# Residue replacements in a nanobody against an SRPBCC family protein

Target, an SRPBCC family protein: MPATSKFVTRYASVVDVPVRNIWGLLASWGSERLWMPECTFSSLEGFGIGSIRELLFTNRPGITIRETLVAIDIENYTIRFKVDISVIQDALQYGNIKLTPVSETQTEVVWWGESDLDDETLKESLDKLYESFNIAIAEKLKA

Starting nanobody, numbered sequentially along the chain: DVQLQASGGGSVQAGGSLRLSCVASQNSLLAYISGWYRQVPGSQRERVALIGPIYTNYAGSVEGRFTISRDNAKNSIYLQMNNLKPEDSAVYYCRASYKYVYWGQGTQVTVSS

Backbone model:
């Protein structure tokens, strides 16, 4: 029977940046070296839906993170991507982003994760990761 | 039989240092989410440090004093413990996930004042 992913966790915070600026950063698939913490390499294979960003991090030698763009919706400010970690086989992991303007200068940035991995620490790990991403976005785009 | 083997525990005076090691018997066991927990008798195991594919996480009580690292070529993770305090005394367990959750047998750390 095919494996299915399940909801793991949701993290949300308000970032003092207009929605279009955050969208421009996050939708620039393959440019993650510019903003992701500890990221030293990012690249893009292909175009649009099905394109794959490849990410390397200083604190994870020997591990390659490849993420496939599954869905992108500019009208609703959503992105969905599949996560593949070089040393993990036969796992389903997805990341999701939704941006919602709170005002002309503030945006709610929501991340949520899905996985078929049965590891109770995955929630805490993703919560910390997503928090770090919102902090990094705010820092990168502050006026 | 034993999938994760922790070592490096011992006795040390307060202010001292120890380095714990955890070696996996199979490739990739420590390469996803892995780390260290500790337990004193009568308490639940508490997280000390985690290392994932992208980030690390430390308990507030050890941040700035402990450093987790990973060497995928040696199938190992490490915990460098500096400026040890008596309250750091515990059995330290390494933990790994790769499809399933695995625990090491633990190594005793005792810090005397």

All structures and binding changes described here were predicted by computation, and none was measured.

## I51S/T56D

This mutant replaced I51 and T56 in the binder's CDR2. The starting design could not be placed reliably on the target, so neither had contacts to report. Binding-wise, I51S/T56D was predicted to be improved, and it became the baseline, the design on which further mutants were built and judged.

S51 hydrogen-bonded to target R60, and D56 formed a salt bridge with the same arginine. A hydroxyl and a carboxylate both suit its positively charged guanidinium group, so together they probably anchored CDR2, though their separate shares were unknown.

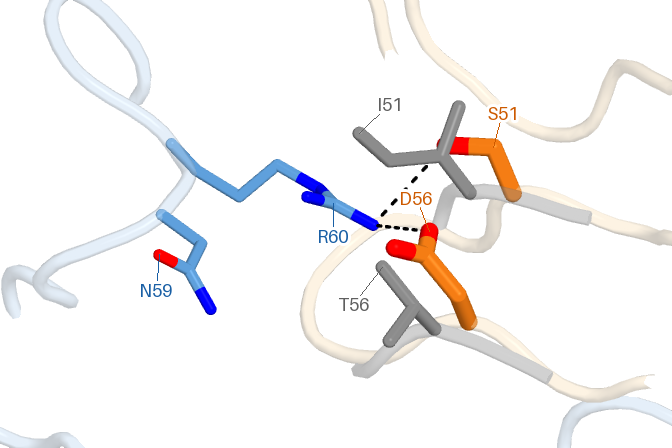
I51S/T56D near target N59 and R60, with old side chains in gray, new ones in orange and target residues in blue. Each close-up shows one of several predicted models, with close polar atoms joined by dashes; the discussion ignores those that don't recur across predictions.

## S28N/S97G

In the baseline, S28 of CDR1 grazed target V87, while S97 of CDR3 lay against target D119 and hydrogen-bonded to D119 and T121. S28N/S97G rendered the binder more potent in the prediction, and both replacements were carried forward.

N28 settled against V87, whereas G97 kept only a faint contact with D119. The longer asparagine may have added enough contact with the V87 loop to outweigh the lost serine bonds, but this mutant alone could not separate the effects.

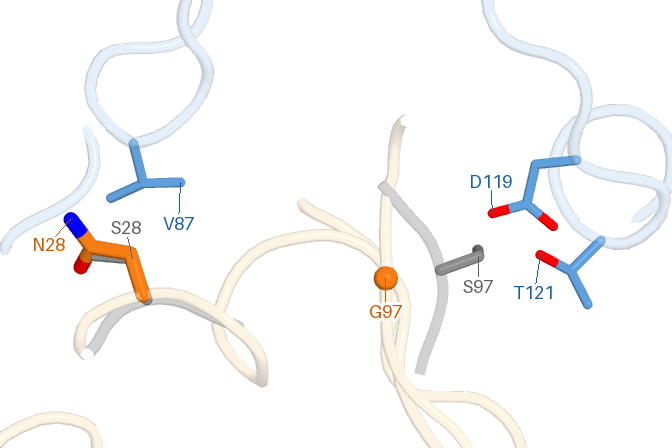
S28N/S97G, shown with target V87, D119 and T121.

## P53V

P53 in CDR2 rested on target I85 and hydrogen-bonded through its backbone to target R60. When P53V was tried, modelled binding rose, and the mutant became the baseline.

V53 kept those contacts and added a backbone hydrogen bond to target S125, while the backbone of binder I54 gained one to target N59. Proline restricts the backbone and lacks an amide hydrogen. Valine probably let the loop bond more fully while still offering I85 a nonpolar partner.

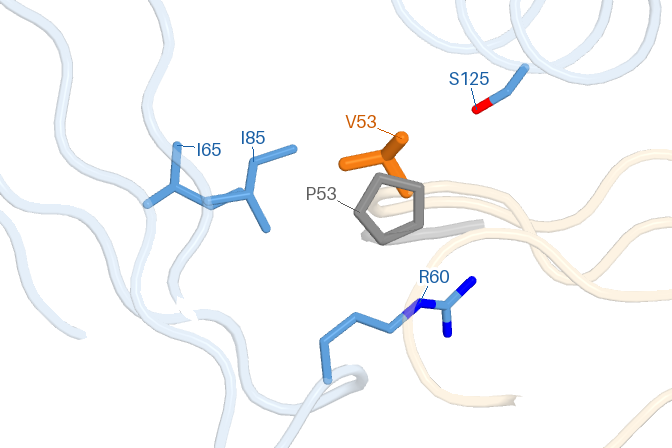
P53V among target R60, I65, I85 and S125.

## I54L

I54 in CDR2 sat against the hydrophobic target residues F57, I65 and L129, with its backbone bonded to target N59 and R60. Binding was computed for I54L, which neither helped nor hurt appreciably, so the baseline kept isoleucine.

L54 reached the same hydrophobic residues and kept the bond to N59, although both it and binder S51 lost their hydrogen bonds to R60. Leucine, an isomer of isoleucine, apparently covered the patch about as well.

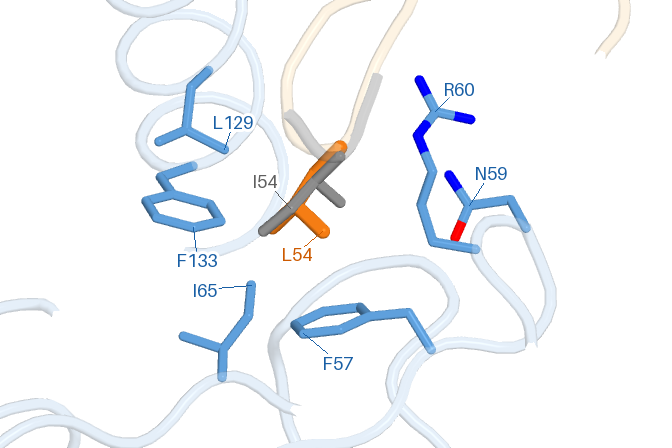
I54L with target F57, N59, R60, I65, L129 and F133.

## G97S

G97 in CDR3 only brushed target D119, and this replacement restored the starting serine. The G97S mutant was predicted to associate with the target more readily than the baseline, and it was adopted.

S97 hydrogen-bonded to D119. Next to it, binder Y98 gained a hydrogen bond to the backbone of target V87 and lost contact with target L117. The serine hydroxyl likely helped by pairing with the carboxylate and steadying CDR3. In hindsight, the gain from S28N/S97G probably came from N28.

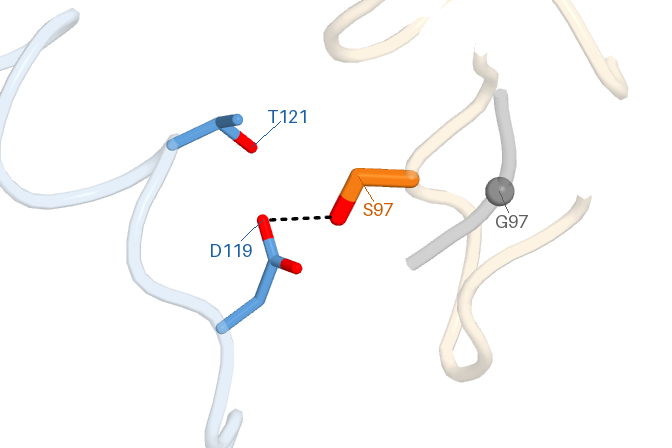
G97S beside target D119 and T121.

## N28Y/G52P

N28 in CDR1 leaned on target V87, and the backbone of G52 in CDR2 hydrogen-bonded to target R60. In terms of predicted binding, N28Y/G52P made the binder far inferior to the baseline, and it was discarded.

The mutant had no dependable placement on the target, so contacts could not explain the loss. Proline may have forbidden a backbone shape that glycine allowed beside R60, or tyrosine may have been too bulky near V87.

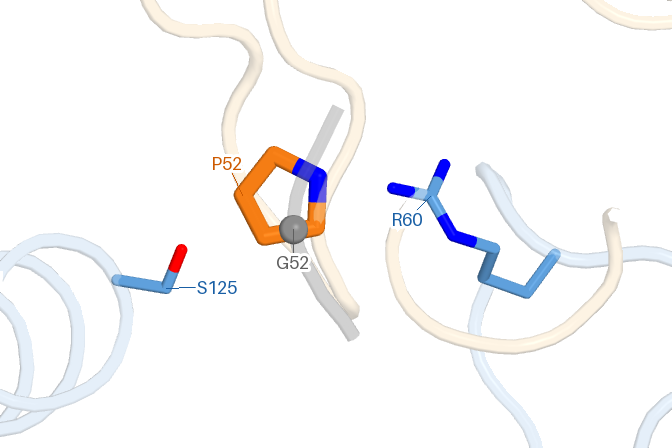
G52P near target R60 and S125.

## V53Q/D56T

In CDR2, V53 contacted target I85 and made backbone bonds to target R60 and S125, while D56 held the salt bridge to R60. Binding-wise, V53Q/D56T was predicted to be severely impaired, and the baseline stood.

Q53 kept the backbone bonds but left I85, and T56 merely skimmed target K128. Binder S51 and I54 lost their bonds to R60, which bonded instead to the backbone of binder A31 and Y32, and I54 left target I65. Removing a nonpolar contact and the arginine's countercharge together probably unsettled CDR2.

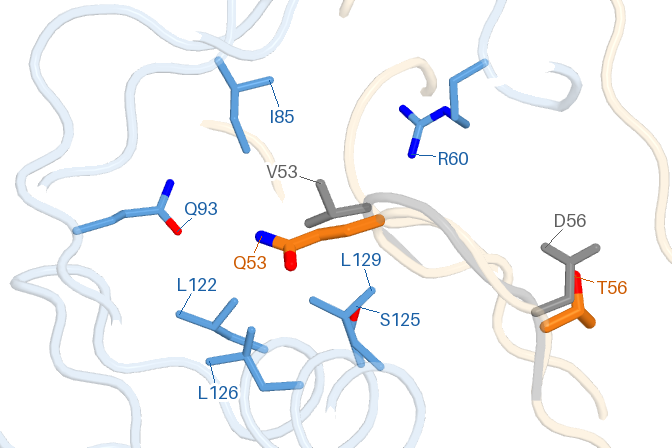
V53Q/D56T with target residues including R60, I85, S125 and L129.

## Y32F

Y32 in CDR1 lay against target I88 and L117 and hydrogen-bonded to target Q93. Y32F rendered the binder neither clearly more nor less potent in the prediction, and tyrosine stayed.

F32 kept the contacts with I88 and L117 but, lacking a hydroxyl, lost the bond to Q93. The ring therefore seemed to supply most of this position's value.

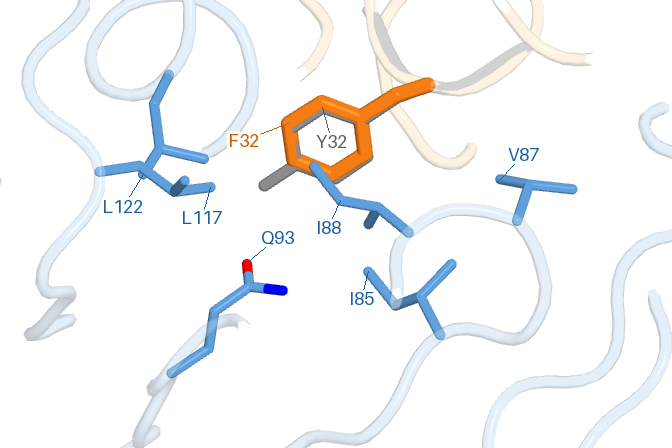
Y32F among target residues including I88, Q93 and L117.

## I54V

This replacement shortened I54, the CDR2 residue covering target F57, I65 and L129. When I54V was tried, modelled binding held roughly steady, and the baseline was retained.

V54 still met F57 and L129 and kept its backbone bond to target N59, but lost I65 and the backbone bond to target R60. Together with I54L, this suggested that the patch accepted aliphatic side chains of somewhat different shapes.

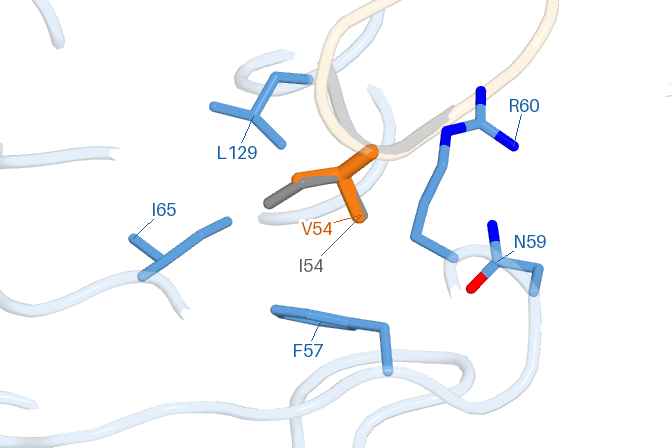
I54V with target F57, N59, R60, I65 and L129.

## D56T/Y98N

D56 in CDR2 paired with target R60, while Y98 in CDR3 rested on target I88 and hydrogen-bonded to the backbone of target V87. Binding was computed for D56T/Y98N, which hurt it badly, and neither replacement was kept.

T56 only grazed target K128, and N98 made glancing contacts with target V87, I88 and L117. R60 again traded binder S51 for the CDR1 backbone, and binder V53 left target I85. The lost salt bridge and the lost ring were both plausible causes. D56T had now appeared in two large predicted losses, though never alone.

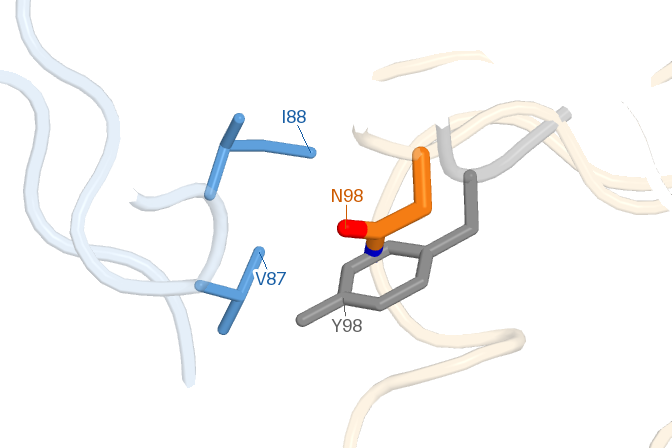
Y98N beside target V87 and I88.

## I54F/Y98I

I54 in CDR2 occupied the target's F57, I65 and L129 patch, and Y98 in CDR3 engaged target V87 and I88. The I54F/Y98I mutant was predicted to associate far less readily than the baseline and was set aside.

F54 met the same patch but lost its backbone bond to target R60, and I98 touched I88 without bonding to V87. Binder V53 lost its bond to target S125, and binder Y55 left target F133. The larger ring may have displaced CDR2, although losing the tyrosine could have mattered as much.

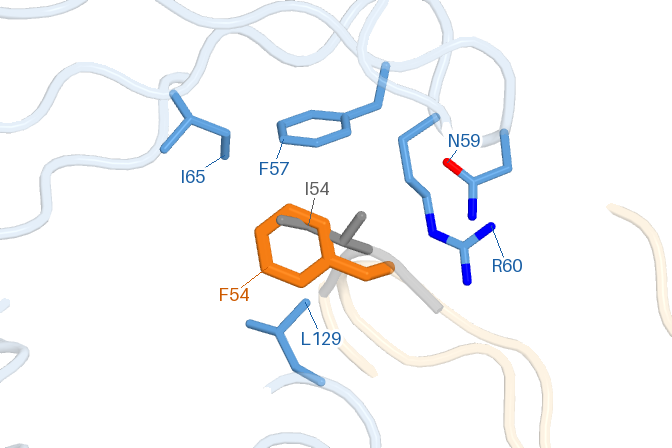
I54F among target F57, N59, R60, I65 and L129.

## A31L/L50V

A31 in CDR1 touched target V87, and L50 in CDR2 lay along a target helix at T121, E124 and S125. In terms of expected binding, A31L/L50V made the binder far inferior to the baseline, and it was dropped.

L31 still touched V87, but V50 retained just a slight contact with E124, and binder I54 lost its backbone bond to target R60. Valine was probably too short to reach across the helix face, though a cost from the bulkier L31 could not be excluded.

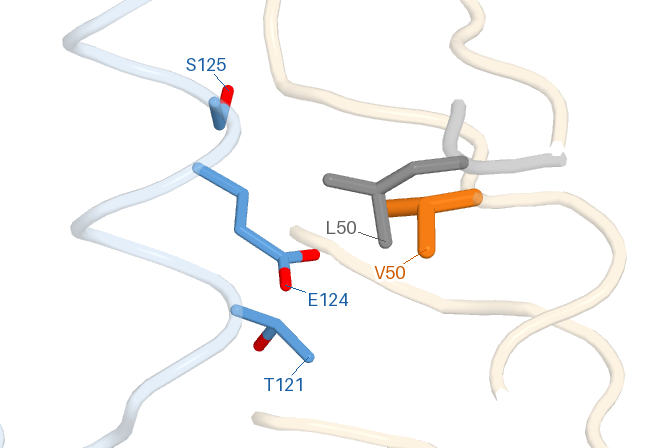
L50V beside target T121, E124 and S125.

## I33V/N57D

I33 in CDR1 met the same target helix at T121, L122 and S125, and N57 in CDR2 touched target K128. Binding-wise, I33V/N57D was predicted to be greatly impaired, so the baseline remained.

V33 reached only T121, while D57 formed a salt bridge with K128. Binder Y55 lost contact with target P37 and F133, and binder I54 lost its bond to target R60. Charged groups give up favorable hydration when they pair, so the new bridge may have been worth less than the lost packing.

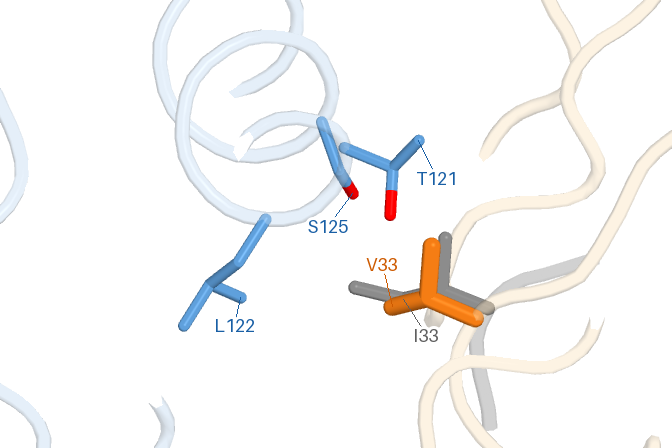
I33V beside target T121, L122 and S125.

## I33N

Here I33 alone was replaced, putting a polar side chain of similar size where CDR1 met target T121, L122 and S125. I33N rendered the binder far less potent in the prediction and was rejected.

N33 hydrogen-bonded to S125 but gave up the close fit against the helix. Binder V53 lost target I85 and its bond to S125, although binder Y55 gained contacts with target K128 and S132. This single replacement suggested that position 33 needed nonpolar bulk more than a hydrogen bond.

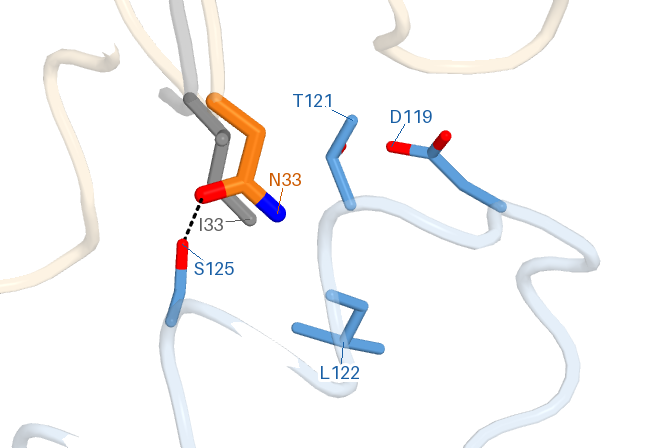
I33N with target D119, T121, L122 and S125.

## Y32V/R95F

Y32 in CDR1 contacted target I88, L117 and Q93, while R95 in CDR3 formed a salt bridge with target D119 and a hydrogen bond with target T121. When Y32V/R95F was tried, modelled binding dropped sharply, and the baseline was kept.

V32 touched only I88, and F95 lay on T121 without the arginine's polar bonds. Binder V53 and I54 lost backbone bonds to target S125 and N59, respectively. Losing the ring at 32, the charge at 95, or both could have accounted for the drop.

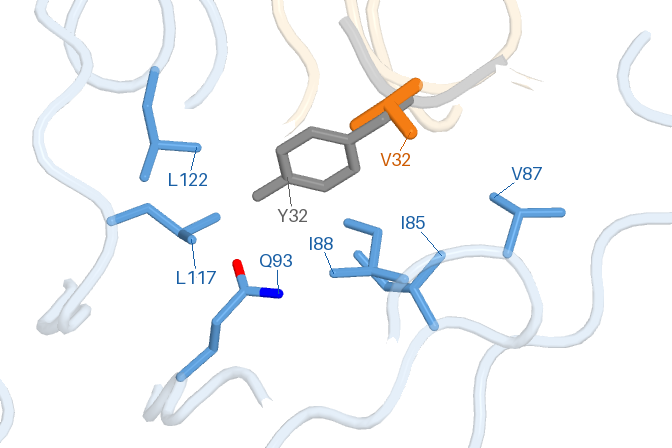
Y32V among target residues including I88, Q93 and L117.

## L50F

L50 in CDR2 spanned T121, E124 and S125 on the target helix. Binding was computed for L50F, which hurt it, and leucine was retained.

F50 touched the same residues, but its neighbors in the binder changed partners. I33 left target S125, I54 left target I65, and Y55 exchanged its bond to the backbone of target P37 for bonds to target R60 and S132. The ring probably fitted only at the expense of the surrounding interface.

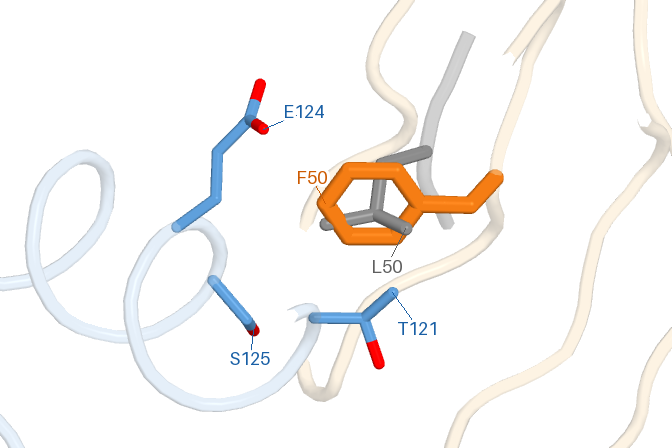
L50F with target T121, E124 and S125.

## I33Y/Y98L

I33 in CDR1 sat on target T121, L122 and S125, and Y98 in CDR3 engaged target I88 and the V87 backbone. The I33Y/Y98L mutant was predicted to associate less readily than the baseline and was not adopted.

Y33 kept T121 and L122, reached target I88 and L117, and hydrogen-bonded to target Q93. Binder Y32 lost Q93 and L117 and met target R60 and I63 instead. L98 kept I88 and, in place of the V87 bond, made a backbone bond to the backbone of target D118. The new tyrosine seemed mainly to take over its neighbor's site, though Y98L may also have contributed to the loss.

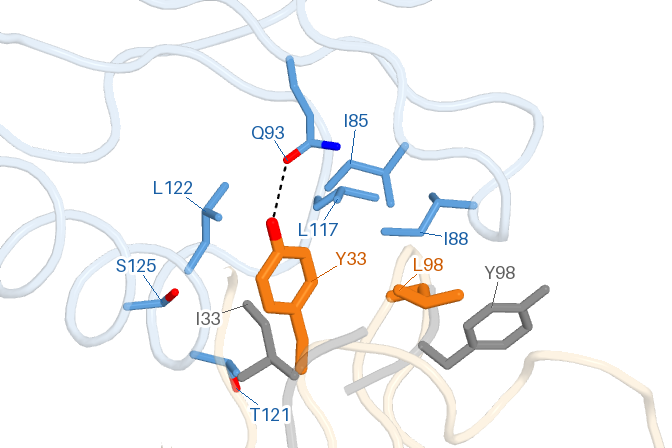
I33Y/Y98L with target residues including I88, Q93, L117, T121 and L122.

## L50K/V53I

In CDR2, L50 lay along target T121, E124 and S125, while V53 touched target I85 and made backbone bonds to target R60 and S125. In terms of predicted binding, L50K/V53I made the binder inferior to the baseline, and it was not carried forward.

K50 formed a salt bridge with E124 and hydrogen bonds to S125 and the T121 backbone. I53 left I85 and touched S125 without bonding to it, and binder I54 lost target I65 and its bond to R60. The polar gains may not have repaid the cost of desolvating lysine, or the larger I53 may have crowded the loop.

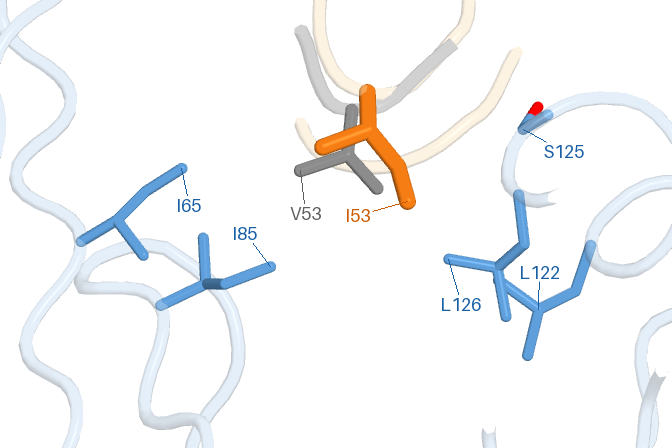
V53I among target I65, I85, L122, S125 and L126.

## The resulting design and what the predictions favored

The best design was the baseline reached with G97S. It carried S28N/I51S/P53V/T56D, with position 97 back at serine. It was predicted to bind far better than the starting design, and its interface was modelled with confidence.

Final sequence: DVQLQASGGGSVQAGGSLRLSCVASQNNLLAYISGWYRQVPGSQRERVALSGVIYDNYAGSVEGRFTISRDNAKNSIYLQMNNLKPEDSAVYYCRASYKYVYWGQGTQVTVSS

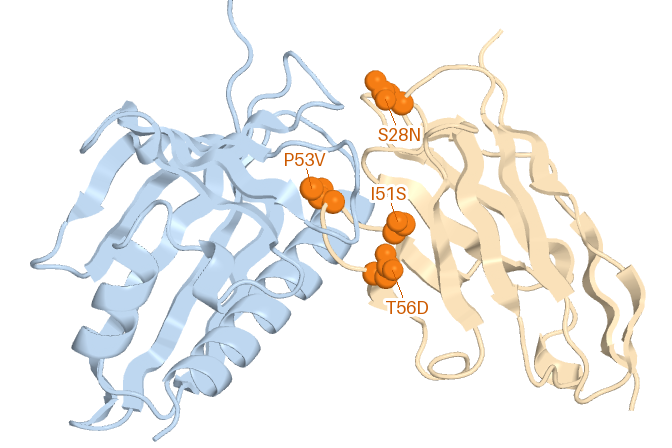
The whole final complex, with the target in pale blue, the binder in pale orange and the side chains that differ from the start as orange spheres.

The predictions favored a CDR2 organized around target R60, with an acidic side chain at binder position 56, a small hydroxyl at 51, and backbone bonds from G52, V53 and I54. Beside this polar anchor they favored moderate nonpolar bulk: valine at 53 against target I85, and isoleucine, leucine or valine at 54 against target F57 and L129. Binder Y55 extended that surface to target P37 and F133, and framework R47 paired with target E124, though neither was varied.

Along the target helix from T121 to S125, the predictions favored the aliphatic binder residues I33 and L50. Around target V87, I88 and L117, they favored an aromatic ring at binder position 32, with or without a hydroxyl, and probably N28 and Y98. Target D119 was best served by binder S97 and probably by the positive charge of R95.

The clearest things to avoid were asparagine at 33, phenylalanine at 50, proline at 53 and glycine at 97, each compared in isolation. Shortening I33 or L50, putting proline at 52, and removing D56, R95 or Y98 also accompanied predicted losses, but only in paired replacements. Overall, the predictions favored new hydrogen bonds and salt bridges only where the nonpolar fit of I33 and CDR2 was preserved.